A phenylalanine juts from a strand of our target, an ASCH domain-containing protein from Alphaproteobacteria, beside a loop with exposed backbone. A 93-residue minibinder lays its sheet against this patch.

Target sequence: MVAYSFAPMFAEAVASLAKRQTVRAFRKRHARPGEALQLYTSMRTRSCRKLLAVDPVCVDLRHILIAHGALQPLFISIEGRDLDRDEIEAFAIADGFGGGAEPDGLAADRMADFWLRHHGAESFGGVVIRWEPRA

Starting binder: DEVEEILGLLKKIFVRAFVKKYGFKPVVVSPIPNGFFMIFESEDSEAFVTYRRLENGKYRVVVLLNYKDENGNIKSKTKEEILTEEEVRELAQ

Modelled complex:
């Protein structure tokens, strides 16, 4: 069983299952397909809150590369396959950048801005973990 | 070792093509599992280059080129090749 913490901005999307994936840096252990996930906001604090009453199950773990170009602000490659423009937009929406009731512009651009702000302009290598609610 | 040599030849091939021949700047050169990722930029173009060794011993190379056309619209071209070690050595000559 593996735990992941989410920034407060993603908490509602995770709790509603609108967001069922996360991108994380490489580490010794990530969830594998079939394992239960514990999803929290503010983990390791007094404000720690579990986001789903029933722990969901990991259904996918893949290598991901994220990068930023001057002409293409968000570049994504999963297991060595480059995502096209429509796939990048869908990925960004699934990752929690779809916007609220009045989305402005592309989710891909919002995700690129967030990533540049929090991770810098260098390329990012890691994993994307996807889950589904228990059947 | 032999895998590191071939990955080095691929890096040399793309640096020669984009930097020396076409005047791009390398803005990212980063190792990835079994390969490399590179971004080359010019005033109106950019290339994302990924290459890695496959489990069958061949090398997959993907190049995404973005460029501005005469109207300022961004256009893209992608090319993928799967190369043997011998083919990489021939290209690196």
């Amino acid at each position: 069983m593996v735990a992941y913490s989410f920034a407060p901005m993603f908490a509602e999307a995770v709790a509603s299952l609108a967001k069922r994936q996360t991108v994380r840096a490489f580490r010794k252990r990530h969830a594998r397909p079939g394992e239960a996930l514990q999803l929290y906001t503010s983990m390791r604090t007094r404000s720690c809150r579990k986001l789903l009453a029933v722990d969901p199950v990991c259904v996918d773990l893949r290598h991901i590369l994220i990068a930023h170009g001057a002409l293409q602000p968000l570049f994504i490659s999963i297991e060595g396959r480059d995502l096209d423009r429509d796939e990048i937009e869908a990925f960004a929406i699934a990752d929690g950048f779809g916007g609220g009731a009045e989305p402005d512009g592309l989710a891909a651009d919002r995700m690129a801005d967030f990533w540049l702000r929090h991770h810098g302009a260098e390329s990012f290598g890691g994993v994307v973990i996807r889950w589904e609610p228990r059947a | 070792d032999e895998v590191e040599e071939i990955l080095g030849l691929l890096k040399k091939i793309f640096v020669r093509a984009f930097v020396k021949k076409y005047g791009f700047k390398p803005v990212v050169v980063s190792p990835i599992p079994n390969g490399f990722f590179m971004i080359f930029e010019s005033e109106d173009s950019e290339a994302f280059v990924t290459y890695r060794r496959l489990e069958n011993g061949k090398y997959r190379v993907v190049v995404l080129l973005n460029y501005k056309d005469e109207n300022g619209n961004i256009k893209s071209k992608t090319k993928e090749e799967i190369l043997t070690e011998e083919e990489v050595r021939e290209l690196a000559q």

All structures and binding effects here are computed, and none has been measured. Each mutant is made from the template, the best binder so far, and edited positions always belong to the binder.

## Mutant 1: positions 37 and 64

Problem: Phe37 rests against the target's Leu65, Ala67, Phe75 and Ser123, and Leu64 also meets Phe75. What do Phe37Glu and Leu64Lys do?

Solution: The mutant is predicted to bind far more weakly, with no reliable placement on the target. Burying charges against this greasy patch is probably costly.

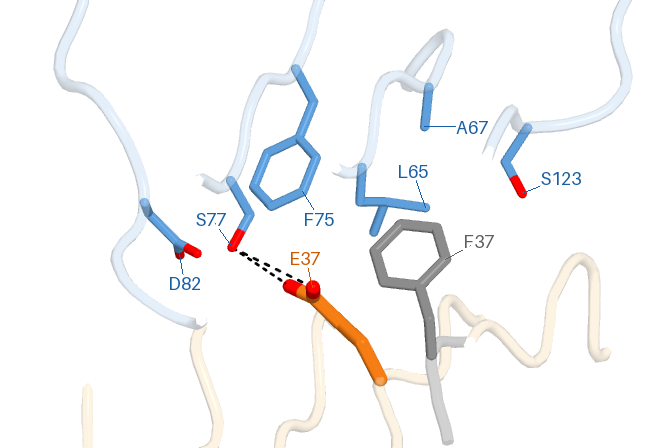
Phe37Glu near Leu65, Ala67 and Phe75, with the old side chain gray, the new one orange and target residues blue. Each close-up shows one of several predicted models, with close polar atoms joined by dashes; the description keeps to bonds found in a majority of the models.

## Mutant 2: position 50

Problem: Thr50 grazes the target's Phe75 and Asp82. What happens when Thr50Val swaps its hydroxyl for a methyl?

Solution: Predicted binding is about the same, and the template stays. Val50 settles against Phe75, but binder Arg60 and Lys68 lose contacts, perhaps cancelling the gain.

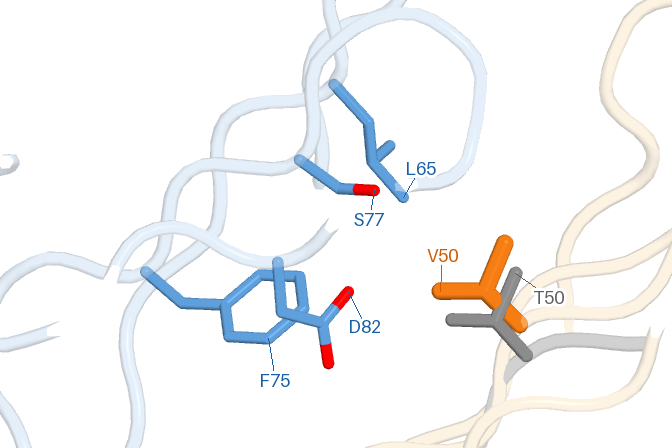
Thr50Val beside target Phe75 and Asp82.

## Mutant 3: positions 46 and 68

Problem: Glu46 hydrogen-bonds to the backbone of the target loop at Ala70, Leu71 and Gln72, while Lys68 leans on Leu71. How do Glu46Trp and Lys68Tyr fare?

Solution: The modelled interface deteriorates sharply, leaving no convincing complex. A carboxylate can accept hydrogen bonds from backbone NH groups and tryptophan's ring is no substitute, though either edit could contribute.

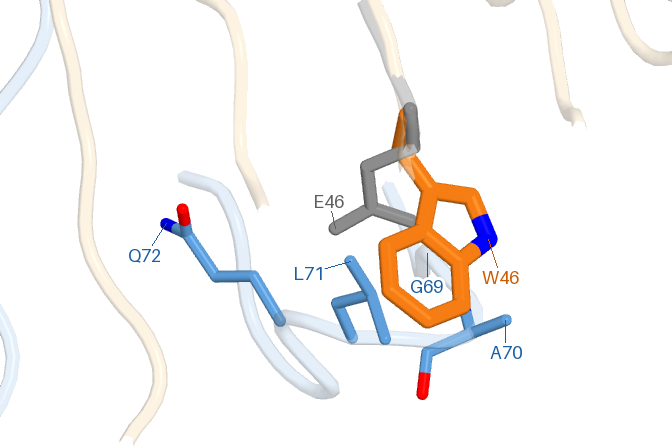
Glu46Trp overlaid on the template's pose, by target Ala70, Leu71 and Gln72.

## Mutant 4: positions 46 and 60

Problem: Glu46 holds that loop, and Arg60 hydrogen-bonds to the backbone of target Gly80. What follows from Glu46Lys with Arg60Lys?

Solution: Much weaker binding is predicted, and the binder's position becomes uncertain. Reversing the charge at 46 looks the harsher change, but this pair cannot separate the effects.

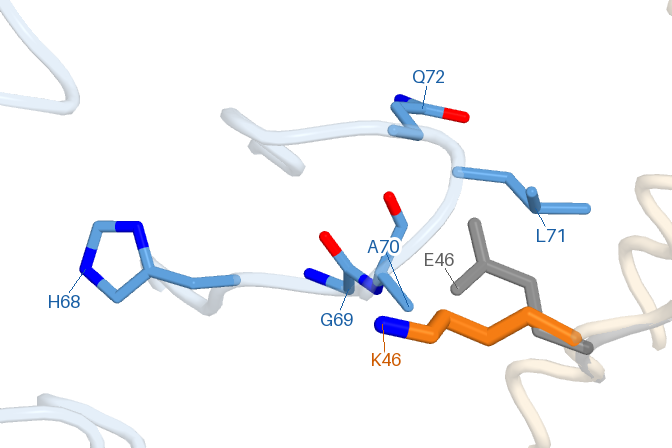
Glu46Lys superimposed on the template's pose, along target His68 to Gln72.

## Mutant 5: positions 30 and 48

Problem: Ser30 brushes target Ser123, and Phe48 nestles among target Gly69, Gln72 and Phe75. What about Ser30Asn with Phe48Tyr?

Solution: This pair is predicted to bind far more weakly, and no dependable arrangement emerges. Tyrosine's hydroxyl may lack room or a partner, although Asn30 could share the blame.

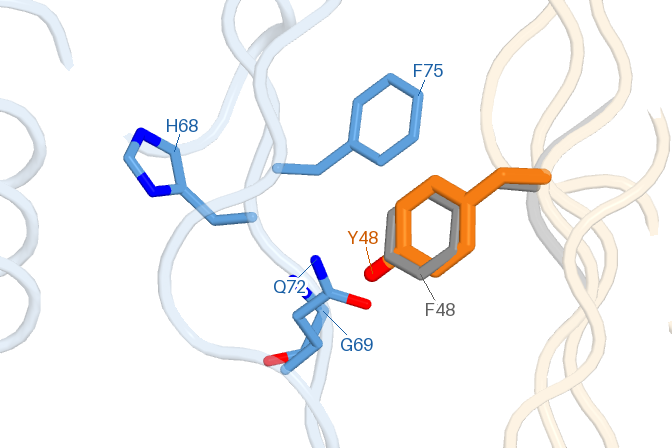
Phe48Tyr among target Gly69, Gln72 and Phe75.

## Mutant 6: positions 48 and 66

Problem: Phe48 spans the target's loop and Phe75, while Asn66 touches target Leu71 and hydrogen-bonds to Gln72. What comes of Phe48Leu and Asn66Leu?

Solution: The modelled interface deteriorates greatly. Both leucines contact Phe75, as binder Ile39 and Glu46 now do, but neither leucine holds the loop, and binder Leu64 leaves Phe75. Gathering around that ring apparently cannot replace the lost contacts.

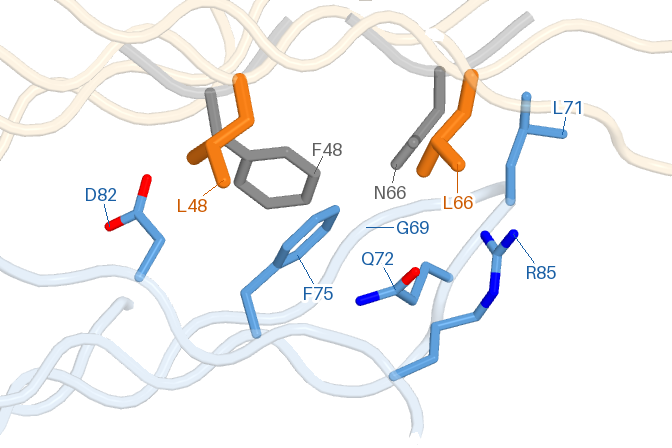
Phe48Leu and Asn66Leu with target Leu71, Gln72 and Phe75.

## Mutant 7: positions 46 and 62

Problem: Glu46 bonds to the target loop, whereas Val62 only skims target Asp82. How does the binder take Glu46Pro and Val62Leu?

Solution: It is predicted to bind much more weakly, without a trustworthy docking position. Proline removes the carboxylate and may distort its strand; the part played by Leu62 is unresolved.

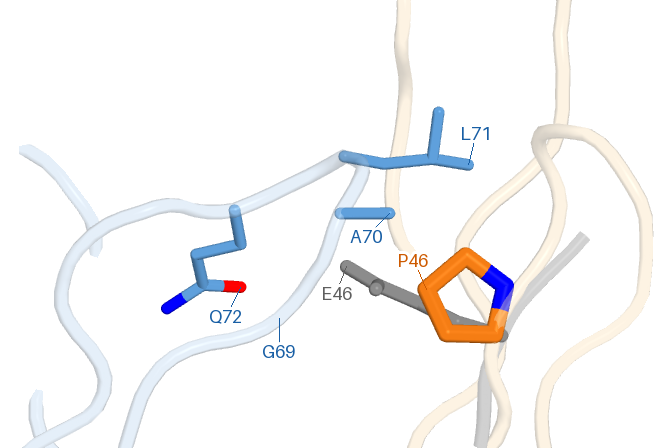
Glu46Pro laid onto the template's pose, facing target Gly69 to Gln72.

## Mutant 8: position 45

Problem: Ser45 makes glancing contact with target Leu71. Does Ser45Tyr change anything?

Solution: The modelled interface holds about level, and the edit is not kept. Tyrosine hardly reaches Leu71 either, suggesting that this position points away from the site.

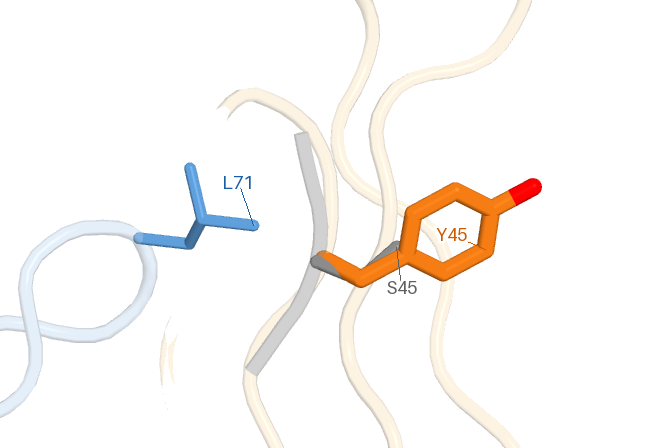
Ser45Tyr near target Leu71.

## Mutant 9: positions 37 and 39

Problem: Phe37 covers the target's hydrophobic patch, and Ile39 lightly touches target Ala67 and His68. Where do Phe37Trp and Ile39Leu lead?

Solution: The mutant is predicted to bind more weakly. Trp37 adds target Ile66 and Ser77 but drops Ser123, and Leu39 reaches Phe75. Meanwhile binder Phe48 loses target Gly69 and Gln72, so the new packing may push it off the loop.

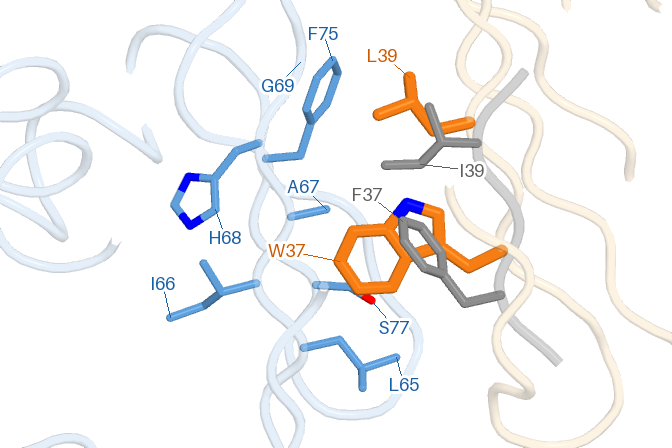
Phe37Trp and Ile39Leu against target Leu65, Ala67, Phe75 and Ser77.

## Mutant 10: valine at 46

Problem: Besides its hydrogen bonds, Glu46 lies against target Gly69 and Leu71. What does Glu46Val do alone?

Solution: Predicted binding is far weaker, with no well-defined complex. Valine suits strands, so the likely trouble is losing the bonds to the loop.

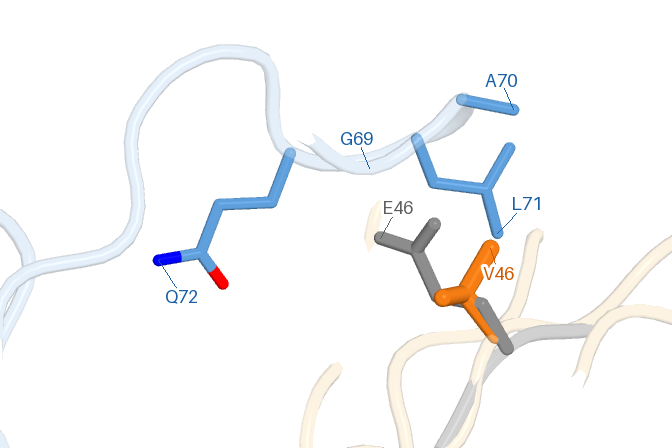
Glu46Val overlaid on the template's pose, near target Gly69 and Leu71.

## Mutant 11: lysine at 46

Problem: Glu46 offers the target loop a negative charge. How does Glu46Lys behave with Arg60 left intact?

Solution: Again the modelled interface deteriorates severely, and the binder cannot be placed with confidence. This edit suffices by itself, probably because lysine donates hydrogen bonds where the loop needs an acceptor.

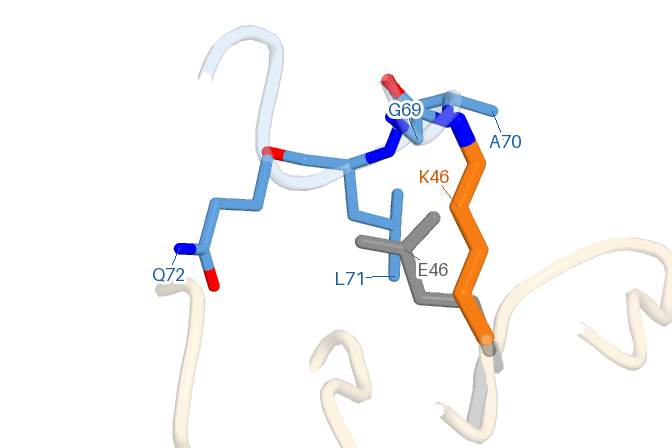
Glu46Lys set onto the template's pose, beside target Ala70, Leu71 and Gln72.

## Mutant 12: position 39

Problem: Ile39 scarcely reaches the target's Ala67 and His68. What is the effect of Ile39Tyr?

Solution: The mutant is predicted to bind more tightly and becomes the template. Tyr39 lies against target Gly69 and hydrogen-bonds to the Ala70 backbone, while binder Glu41 gives up its bond there. Binder Ile32 also meets target Leu65. Tyrosine plausibly helps by supplying packing and a hydrogen bond from one fairly rigid side chain.

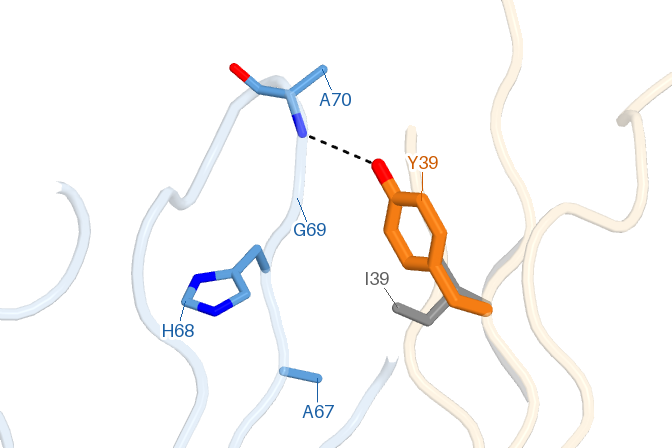
Ile39Tyr alongside target Ala67 to Ala70.

## Mutant 13: tryptophan at 46

Problem: Glu46 now shares the target loop's backbone with Tyr39. What does Glu46Trp do in this setting?

Solution: Far weaker binding is predicted, with no credible bound arrangement. Tyr39 apparently cannot make up for the missing carboxylate.

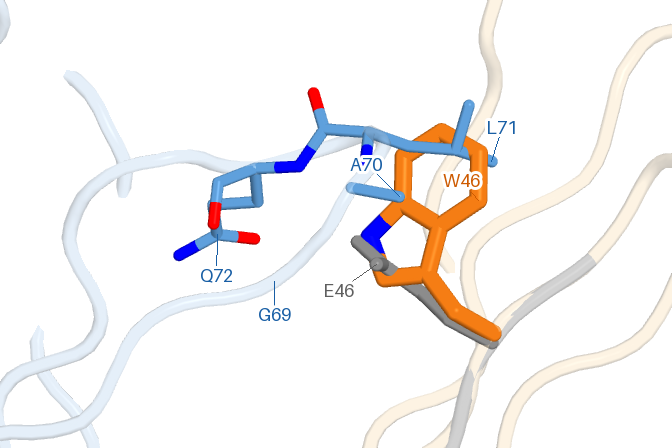
Glu46Trp superimposed on the template's pose, by target Gly69 to Gln72.

## Mutant 14: positions 37 and 48

Problem: Phe37 and Phe48 both contact target Phe75, with Phe48 also touching His68, Gly69 and Gln72. What results from Phe37Val and Phe48Val?

Solution: The modelled interface deteriorates drastically, and docking becomes uncertain. Valines are hydrophobic but probably too short to fill the space the rings leave.

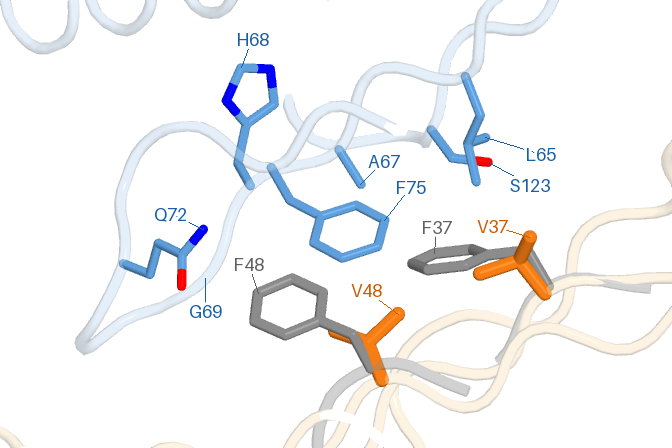
Phe37Val and Phe48Val facing target Leu65, Gln72 and Phe75.

## Mutant 15: positions 28 and 50

Problem: Val28 just brushes target Ser123, and Thr50 now skims target Leu65 and Asp82. How do Val28Ile and Thr50Val fare together?

Solution: Tighter binding is predicted, and both edits join the template. Ile28 presses against Ser123 and Val50 against target Phe75. Binder Arg52 gains a salt bridge to target Glu79 and binder Val62 meets Asp82, though binder Ser30 and Ile32 lose contacts. The sheet may sit more snugly. Thr50Val made little difference on the earlier template, so neither edit can claim sole credit.

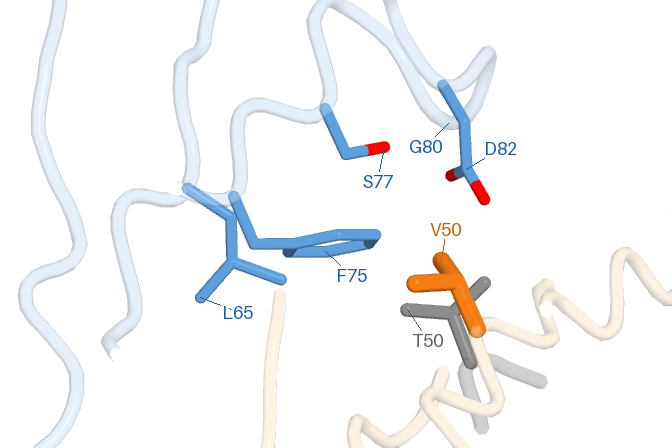
Thr50Val with target Leu65, Phe75 and Asp82.

## Mutant 16: tyrosines at 37 and 64

Problem: Phe37 and Leu64 each lean on target Phe75. What happens with Phe37Tyr and Leu64Tyr?

Solution: The mutant is predicted to bind much more weakly and is set aside. Tyr64 keeps Phe75 and adds target Asp82, but Tyr37 loses Phe75, and binder Arg52 parts from target Glu79. The larger, more polar side chains may shift the sheet.

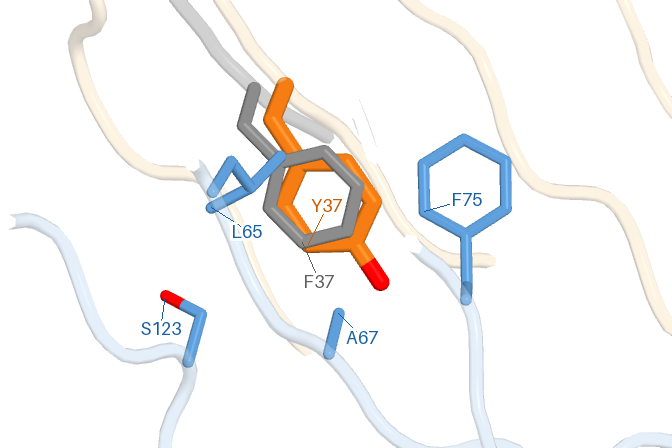
Phe37Tyr near target Leu65, Ala67, Phe75 and Ser123.

## What this target wants

The best design is mutant 15, carrying Val28Ile, Ile39Tyr and Thr50Val. It is predicted to bind far more tightly than the start, in a confidently modelled complex.

Final binder: DEVEEILGLLKKIFVRAFVKKYGFKPVIVSPIPNGFFMYFESEDSEAFVVYRRLENGKYRVVVLLNYKDENGNIKSKTKEEILTEEEVRELAQ

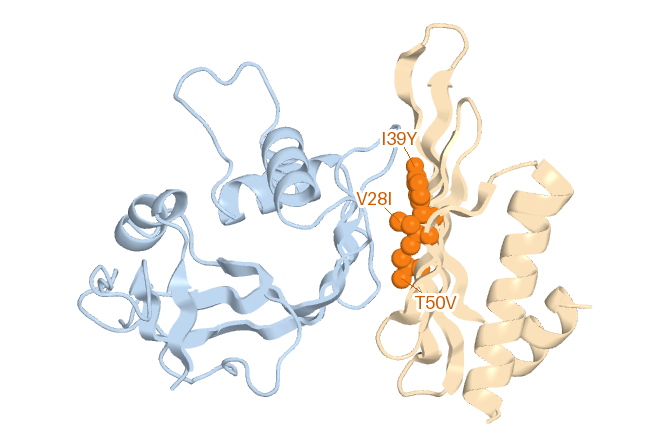
The final complex, with the target pale blue, the binder pale orange and side chains changed from the start as orange spheres.

At the target's Gly69 to Gln72 loop, the predictions favor hydrogen-bond partners for the backbone: glutamate at binder position 46 and tyrosine at 39. Binder Asn66 adds a bond to target Gln72.

Around target Phe75, they favor a fitted hydrophobic surface of binder Phe37, Phe48, Val50 and Leu64, with Ile28 and the Arg52 salt bridge at the edges. The evidence for positions 28, 37, 48, 64 and 66 comes only from paired edits.

The predictions argue against replacing Glu46, putting charges or hydroxyls into the hydrophobic cluster, or resizing its phenylalanines. Extra contact with Phe75 is not expected to pay when it loosens the hold on the loop.